# Study Guide: Changing a Nanobody Against a Four-Helix Bundle

Target, PA2169 family four-helix-bundle protein from Cyclobacteriaceae: MTHLEELTSTLNDLVLINNDRIEGYQNAIDSLEVQDADLKMLFAKMISNSRDHVSVLGDLILKAGGEIEEGTTASGKIFRSWMSIKSLFSGSDRTSILESCEGGEDAALKAYDMALSSDVEMNVGVRQALMDQRVSLSGDHNQVKKMRDLNKTLA
Binder, starting nanobody: QVQLQESGGGLVQAGDSLRLSCAASGRTFSIANMGWFRQAPGKEREFVAGINWVFDITHYADFVKGRFTISRDNVKNTVYLQMNSLKPEDTAVYYCAAGRRLKGISSVDDVDYWGQGTQVTVSS

The site combines helix residues (E6, S9, N12, D13, L16, I17, D20, W82, G104, A107, K110, A111, M114) with loop residues (M1, E69, T72 to G76, I78 to S81, D119). It offers a greasy surface, including I17, F79 and M114, beside acids such as D13, D20 and E69. Every structure and every verdict below is computed from a modelled interface, not measured. Binder numbering simply runs along the chain shown. Each design is compared with the running best at that point.

1. In the starting nanobody, S30 in CDR1 and F55 in CDR2 change together: S30R/F55Y. Is the design superior?

Prediction: It is far superior by the score, and both changes are kept. S30 had no steady contact, while R30 forms salt bridges with target E6 and D119. F55 lay against target I17, I78, F79 and A107; Y55 keeps I17 and A107, meets W82 and hydrogen-bonds to D20. A likely reason is that both new side chains offer polar groups to target acids, though the pose also shifts and the two effects are not separated.

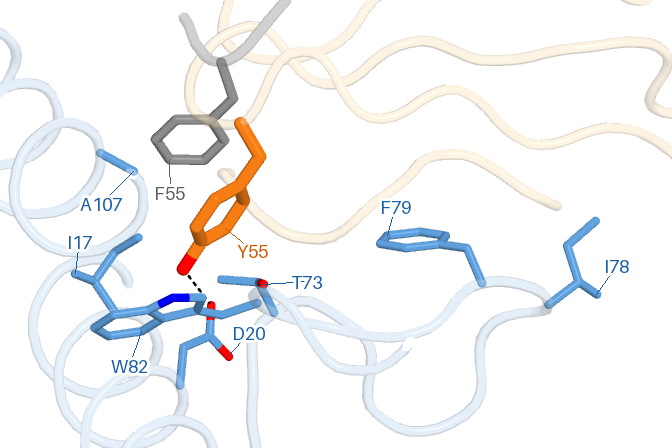
Old side chain in gray, new in orange and target in blue: F55Y, with target I17, D20, F79, W82 and A107 among the residues drawn. These views use one predicted model apiece and draw its polar contacts as dashes; the text goes by what most predictions agree on, which may be fewer bonds.

2. F29K in CDR1 joins K103N in CDR3. Does predicted affinity move?

Prediction: It stays about level, and the running best stands. F29 touched target S117's neighbours S118 and D119, whereas K29 only grazes S117. K103 lay against L16 and paired with E69; N103 is uncharged and rests on T73 and K77 instead. Elsewhere, binder D56 gains a salt bridge with target K110, so gains and losses may roughly cancel.

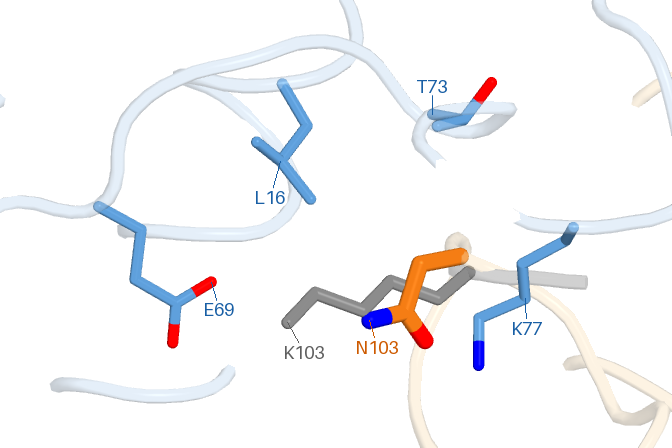
Close-up of K103N with target L16, E69, T73 and K77.

3. R27N in CDR1 is paired with G104D in CDR3. What happens to the modelled interface?

Prediction: It is essentially unchanged, so neither change is carried forward. R27 loses its salt bridge with target D119, as expected when a charged side chain becomes neutral. G104 made only light contact, while D104 hydrogen-bonds through its backbone to T73 and S75 and lies against S75. These new contacts may offset the lost ones.

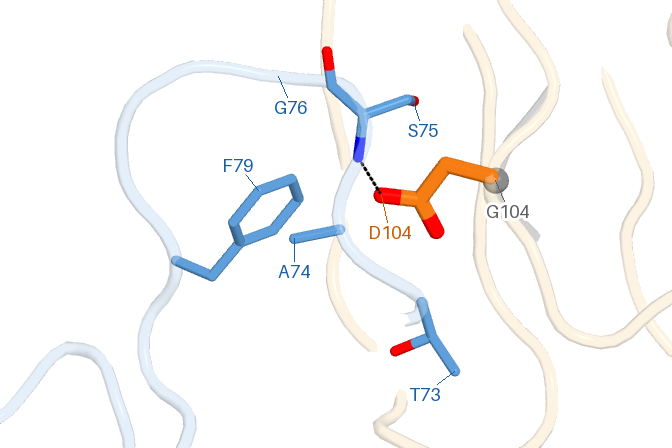
Close-up of G104D with target T73, A74, S75, G76 and F79.

4. Y55F in CDR2 comes with D110E in CDR3. Is predicted affinity higher or lower?

Prediction: It is lower, and the running best keeps Y55 and D110. F55 still lies against target I17 and A107 and regains F79, but loses W82 and the hydrogen bond to D20. D110 had a salt bridge with K77; E110 only brushes S75. Phenylalanine has no hydroxyl, which probably explains the lost D20 bond, but the pair does not show which change costs more.

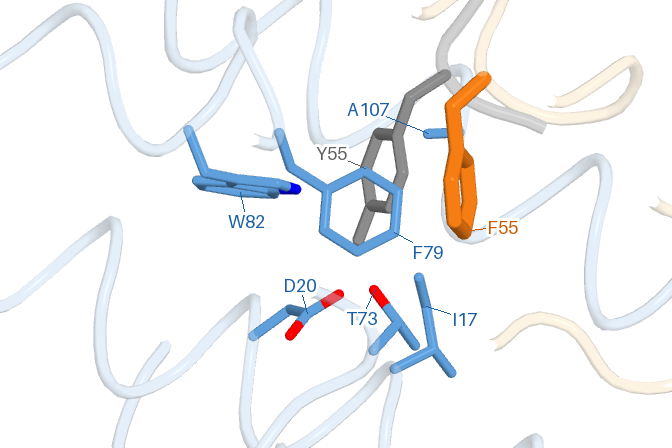
Close-up of Y55F with target I17, D20, T73, F79, W82 and A107.

5. W53V in CDR2 is tried with D110E in CDR3. Does the design gain or lose?

Prediction: The modelled interface improves, and V53 and E110 join the running best. W53 touched target K110 only lightly, whereas V53 sits against M114, a contact between two hydrophobic side chains that may help. E110 again loses the salt bridge with K77, so that bridge appears dispensable here. Nearby, V54 gains A111 and Y55 gains S75 but gives up W82.

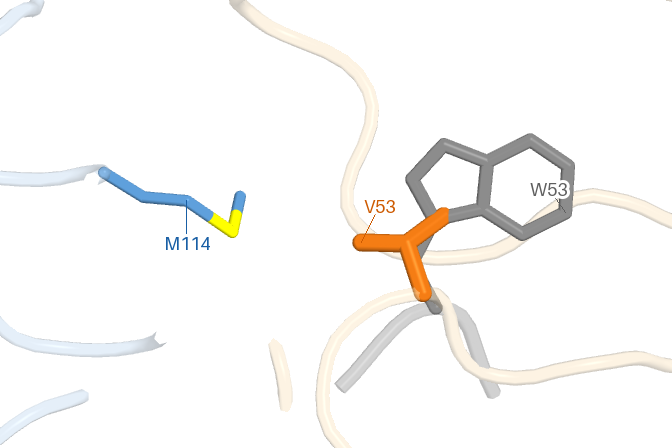
Close-up of W53V with target M114.

6. H59L in CDR2 and L102T in CDR3 arrive together. How does the design fare?

Prediction: It is far inferior by the score, and both changes are dropped. L59 stays against target I78, as H59 did. T102 still touches D13 and hydrogen-bonds to it, in place of the bond from L102's backbone. V53 loses M114, and N52 and Y55 both lose S75. These modest differences do not fully explain so large a drop.

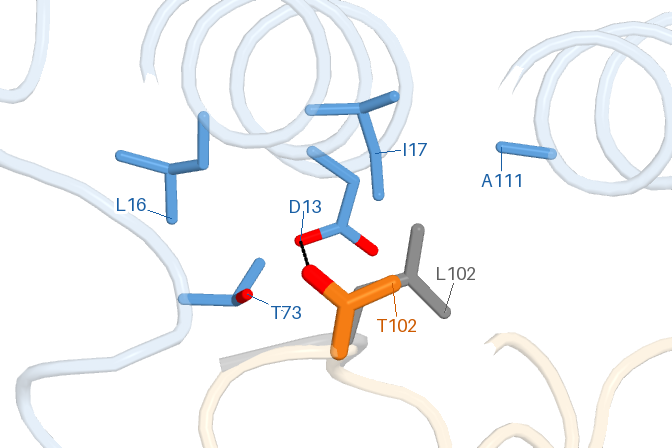
Close-up of L102T with target D13, L16, I17, T73 and A111.

7. Two basic CDR3 residues change: R100L/K103E. Is the result superior or inferior?

Prediction: It is inferior, so R100 and K103 remain. R100 rested on target M1, while L100 only skims D13. K103 lay against L16; E103 loses that contact but keeps the backbone-to-backbone hydrogen bond with A74. Its negative charge now sits close to E69, and repulsion between like charges is a plausible part of the cost.

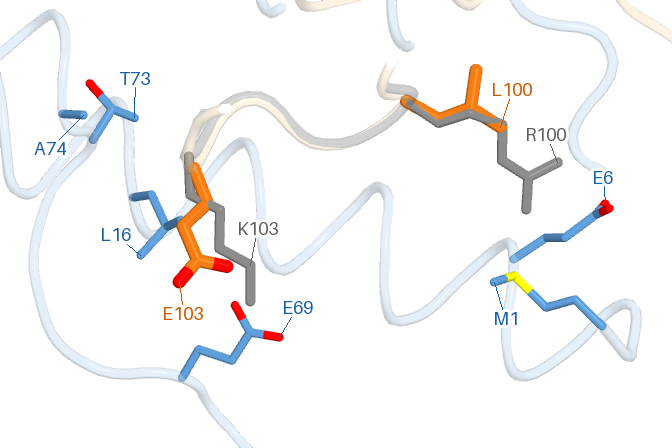
Close-up of R100L and K103E with target M1, E6, L16, E69, T73 and A74.

8. Two CDR2 neighbours change, V54I/Y55F. Do these conservative swaps hold up?

Prediction: No; predicted affinity falls sharply, and the running best stands. V54 touched target A107 and A111, but I54 turns to M114. F55 keeps F79 and A107 and meets K110, yet loses I17, S75, G76 and the hydrogen bond to D20. The missing hydroxyl is a likely contributor, but the pose shifts and V54I may matter too.

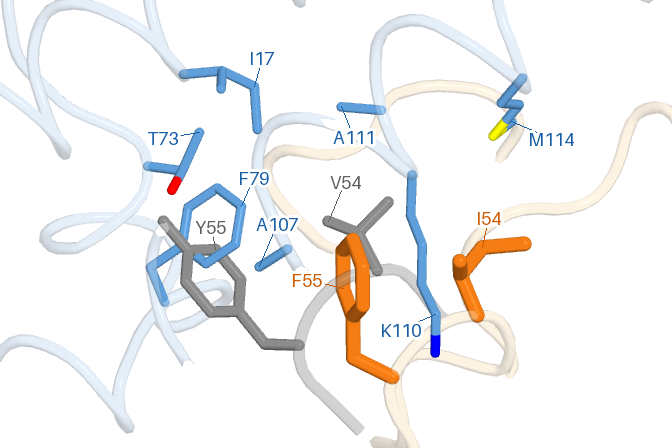
Close-up of V54I and Y55F with target I17, F79, A107, K110, A111 and M114 among the residues drawn.

9. R30N in CDR1 is combined with Y55H in CDR2. What is the effect?

Prediction: The modelled interface deteriorates badly, and neither change is kept. R30's salt bridges with target E6 and D119 vanish, leaving N30 with slight contact at S118 and D119. H55 retains F79 and A107 but loses I17, S75, G76 and the D20 hydrogen bond. Histidine is smaller than tyrosine, which may limit its reach; the loss of charge at position 30 may add to the damage.

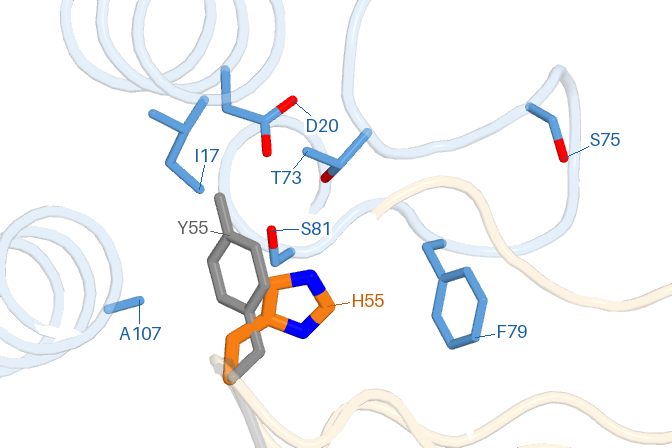
Close-up of Y55H with target I17, D20, T73, S75, F79, S81 and A107.

10. Y55M/I57H alters two CDR2 positions. Does predicted affinity rise or fall?

Prediction: It falls, and Y55 and I57 stay. M55 holds on to target F79 and A107 but has no hydroxyl to replace the lost bond with D20. I57 lay against I78 and F79, while H57 moves to R80. The pose shifts as well, and V53 loses M114, so the blame cannot be divided between the two changes.

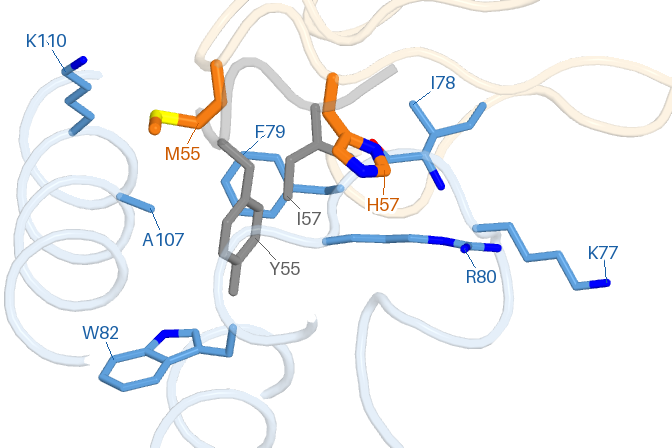
Close-up of Y55M and I57H with target K77, I78, F79, R80, W82, A107 and K110.

11. I57N in CDR2 meets R101S in CDR3. Is this design superior?

Prediction: It is far inferior, and the running best is untouched. I57 had rested on target I78 and F79, and R101 on S9 and D13, with salt bridges to D13 and E69. The model gives no reliable placement for the new design, so its contacts cannot be read. Serine carries no charge to pair with those acids, which is one likely cost.

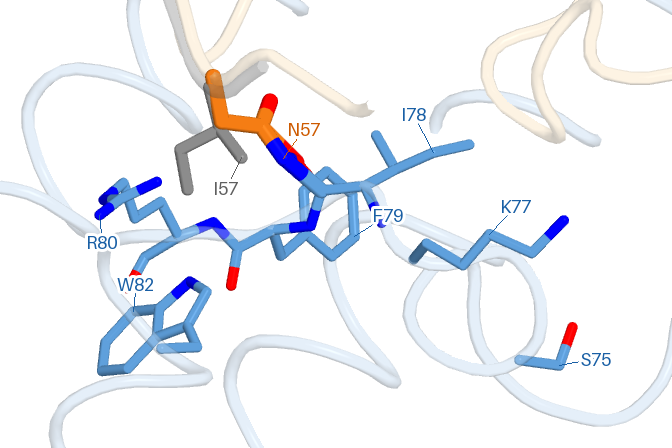
Close-up of I57N with target S75, K77, I78, F79, R80 and W82.

12. H59M in CDR2 is joined by L102R in CDR3. What does the score say?

Prediction: Predicted affinity is much lower, and both changes are discarded. H59 had touched target I78, while L102 lay against D13 and hydrogen-bonded to it through its backbone. Again the new arrangement is too uncertain to interpret, so the contacts do not explain the result or separate the two changes.

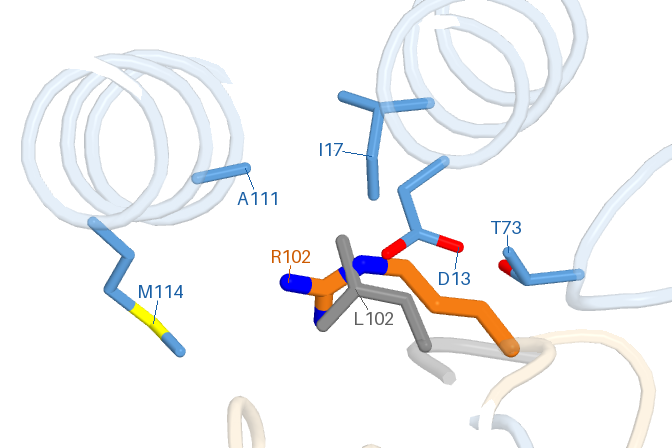
Close-up of L102R with target D13, I17, T73, A111 and M114.

13. I31Q in CDR1 accompanies Y55H in CDR2. Does the design hold its ground?

Prediction: It is far inferior by the score, leaving I31 and Y55 in place. Q31 has only faint contact with target M114 and S117, much as I31 had with M114. H55 keeps A107 alone, without the D20 hydrogen bond. The shifted pose also costs R30 its bridges to E6 and D119. Histidine's smaller size may again matter, though I31Q is not ruled out as a cause.

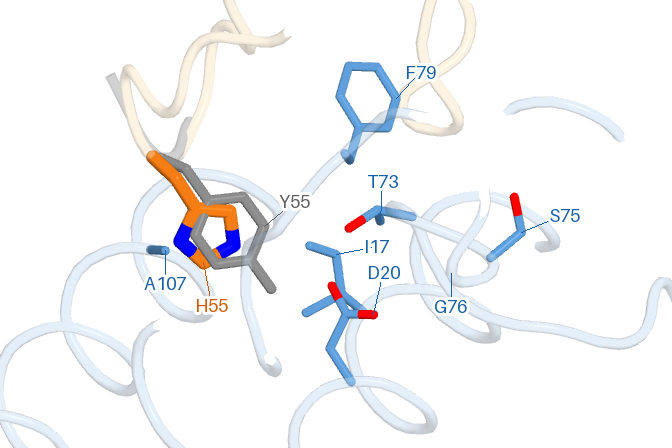
Close-up of Y55H with target I17, D20, T73, S75, G76, F79 and A107.

14. Y55S in CDR2 is tested with L102I in CDR3. Better or worse?

Prediction: The modelled interface deteriorates greatly, and the running best stands. I102 keeps L102's contacts with target D13 and adds I17 and I78. S55, by contrast, makes only slight contact with I78 and A107 and loses the D20 bond. Serine lacks tyrosine's large aromatic ring, a probable cost, though a harmful effect of L102I remains possible.

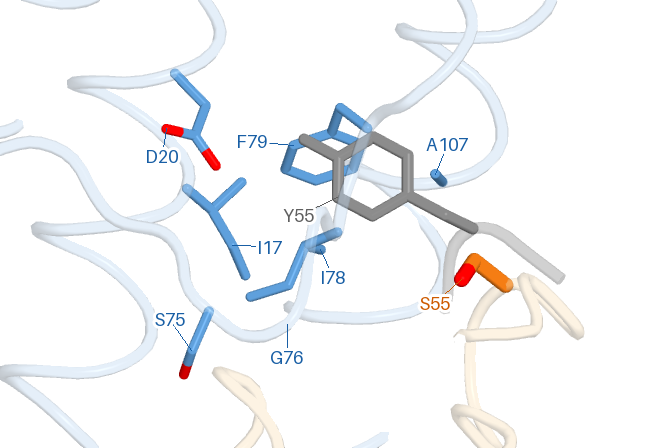
Close-up of Y55S with target I17, D20, S75, G76, I78, F79 and A107.

15. R30L in CDR1 is paired with V53A in CDR2. How does the design compare?

Prediction: It is inferior, and R30 and V53 remain. L30 has no steady contact, so the salt bridges with target E6 and D119 are gone, although R27 picks up E6. A53 only grazes M114, which V53 had covered. Alanine is smaller than valine, consistent with that weaker contact, but the two losses come together.

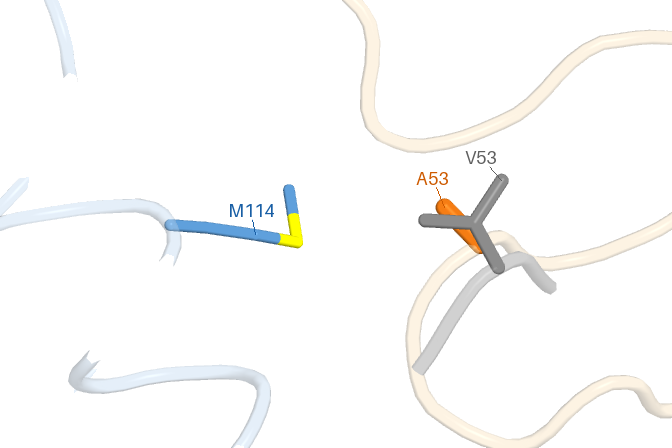
Close-up of V53A with target M114.

16. Two isoleucines become threonine, I31T in CDR1 and I57T in CDR2. What follows?

Prediction: Predicted affinity rises, and T31 and T57 join the running best. T31 settles against target M114, while T57 makes no steady contact, giving up I78 and F79. In the shifted pose, F47 reaches I78 and F79, and N33 reaches F79, even as R30 loses both salt bridges. Hydrophobic contact from F47 may compensate for that lost by I57; the share due to each change is unknown.

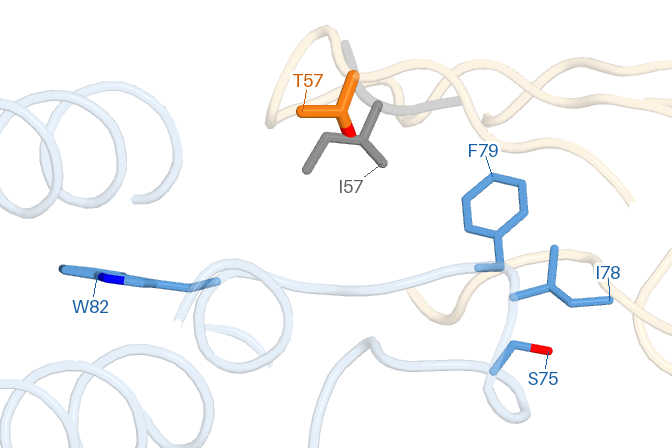
Close-up of I57T with target S75, I78, F79 and W82.

17. Y55F/T57I changes two CDR2 positions. Is the design superior or inferior?

Prediction: It is far inferior, so Y55 and T57 stay. F55 keeps target A107 and meets K110, but loses S81, W82 and the hydrogen bond to D20. I57 returns to I78, while F47 loses I78 and F79 and N33 loses F79. Loss of the hydroxyl is a likely factor, but the shifted pose and T57I may contribute.

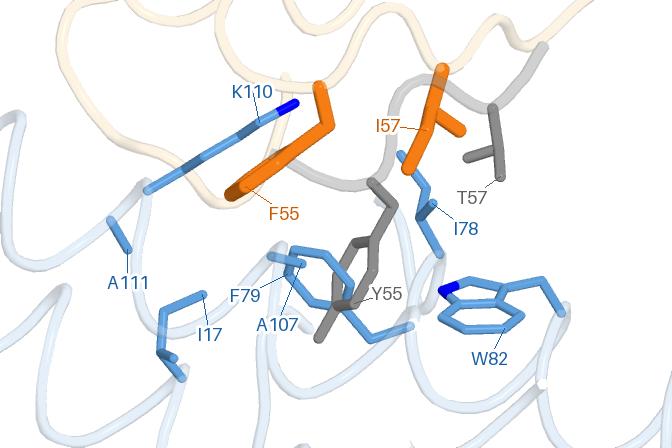
Close-up of Y55F and T57I with target I17, I78, F79, W82, A107, K110 and A111.

The overall best is therefore the design from trial 16, which carries S30R, I31T, W53V, F55Y, I57T and D110E. It is far superior to the starting design by the score, and its modelled interface is confident.

Binder, final nanobody: QVQLQESGGGLVQAGDSLRLSCAASGRTFRTANMGWFRQAPGKEREFVAGINVVYDTTHYADFVKGRFTISRDNVKNTVYLQMNSLKPEDTAVYYCAAGRRLKGISSVDEVDYWGQGTQVTVSS

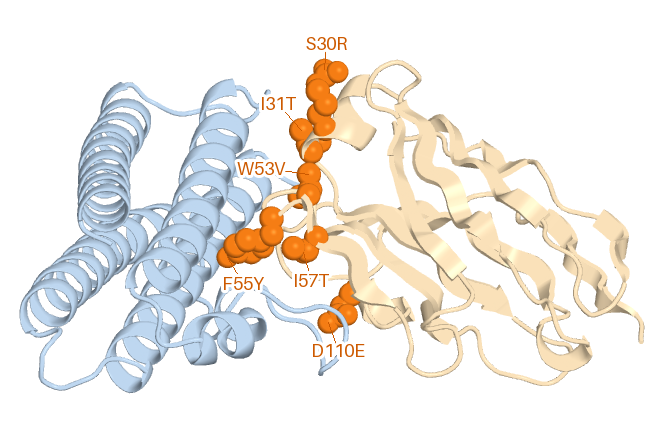
The whole final complex, with the target pale blue, the binder pale orange and the side chains that differ from the start as orange spheres.

What does this target want from a binder? The predictions most consistently favor tyrosine at binder position 55, an aromatic side chain that can also hydrogen-bond to target D20. Phenylalanine, histidine, methionine and serine all fare worse there, though always alongside another change. At 53, valine against target M114 looks preferable to tryptophan or alanine, with the same caution.

In CDR3, the predictions favor keeping R101, whose positive charge faces target D13 and E69, and L102, which meets D13. Every design that changes either one falls sharply, but none isolates it. H59 also merits caution, since both of its replacements came with changes at 102. At 103, an acid near E69 is best avoided, while asparagine appears tolerable.

Position 57 does not simply want more grease: threonine sits in the final design, while histidine and asparagine appear in weaker ones. Nor is every salt bridge essential. Losing D110's bridge to K77 is compatible with improvement, and R30 ends without its bridges to E6 and D119, so its value remains unsettled. Overall, the predictions favor protecting Y55 and the CDR3 contacts with D13, filling the greasy surface around F79 and M114, and testing changes singly where pairs leave the cause open.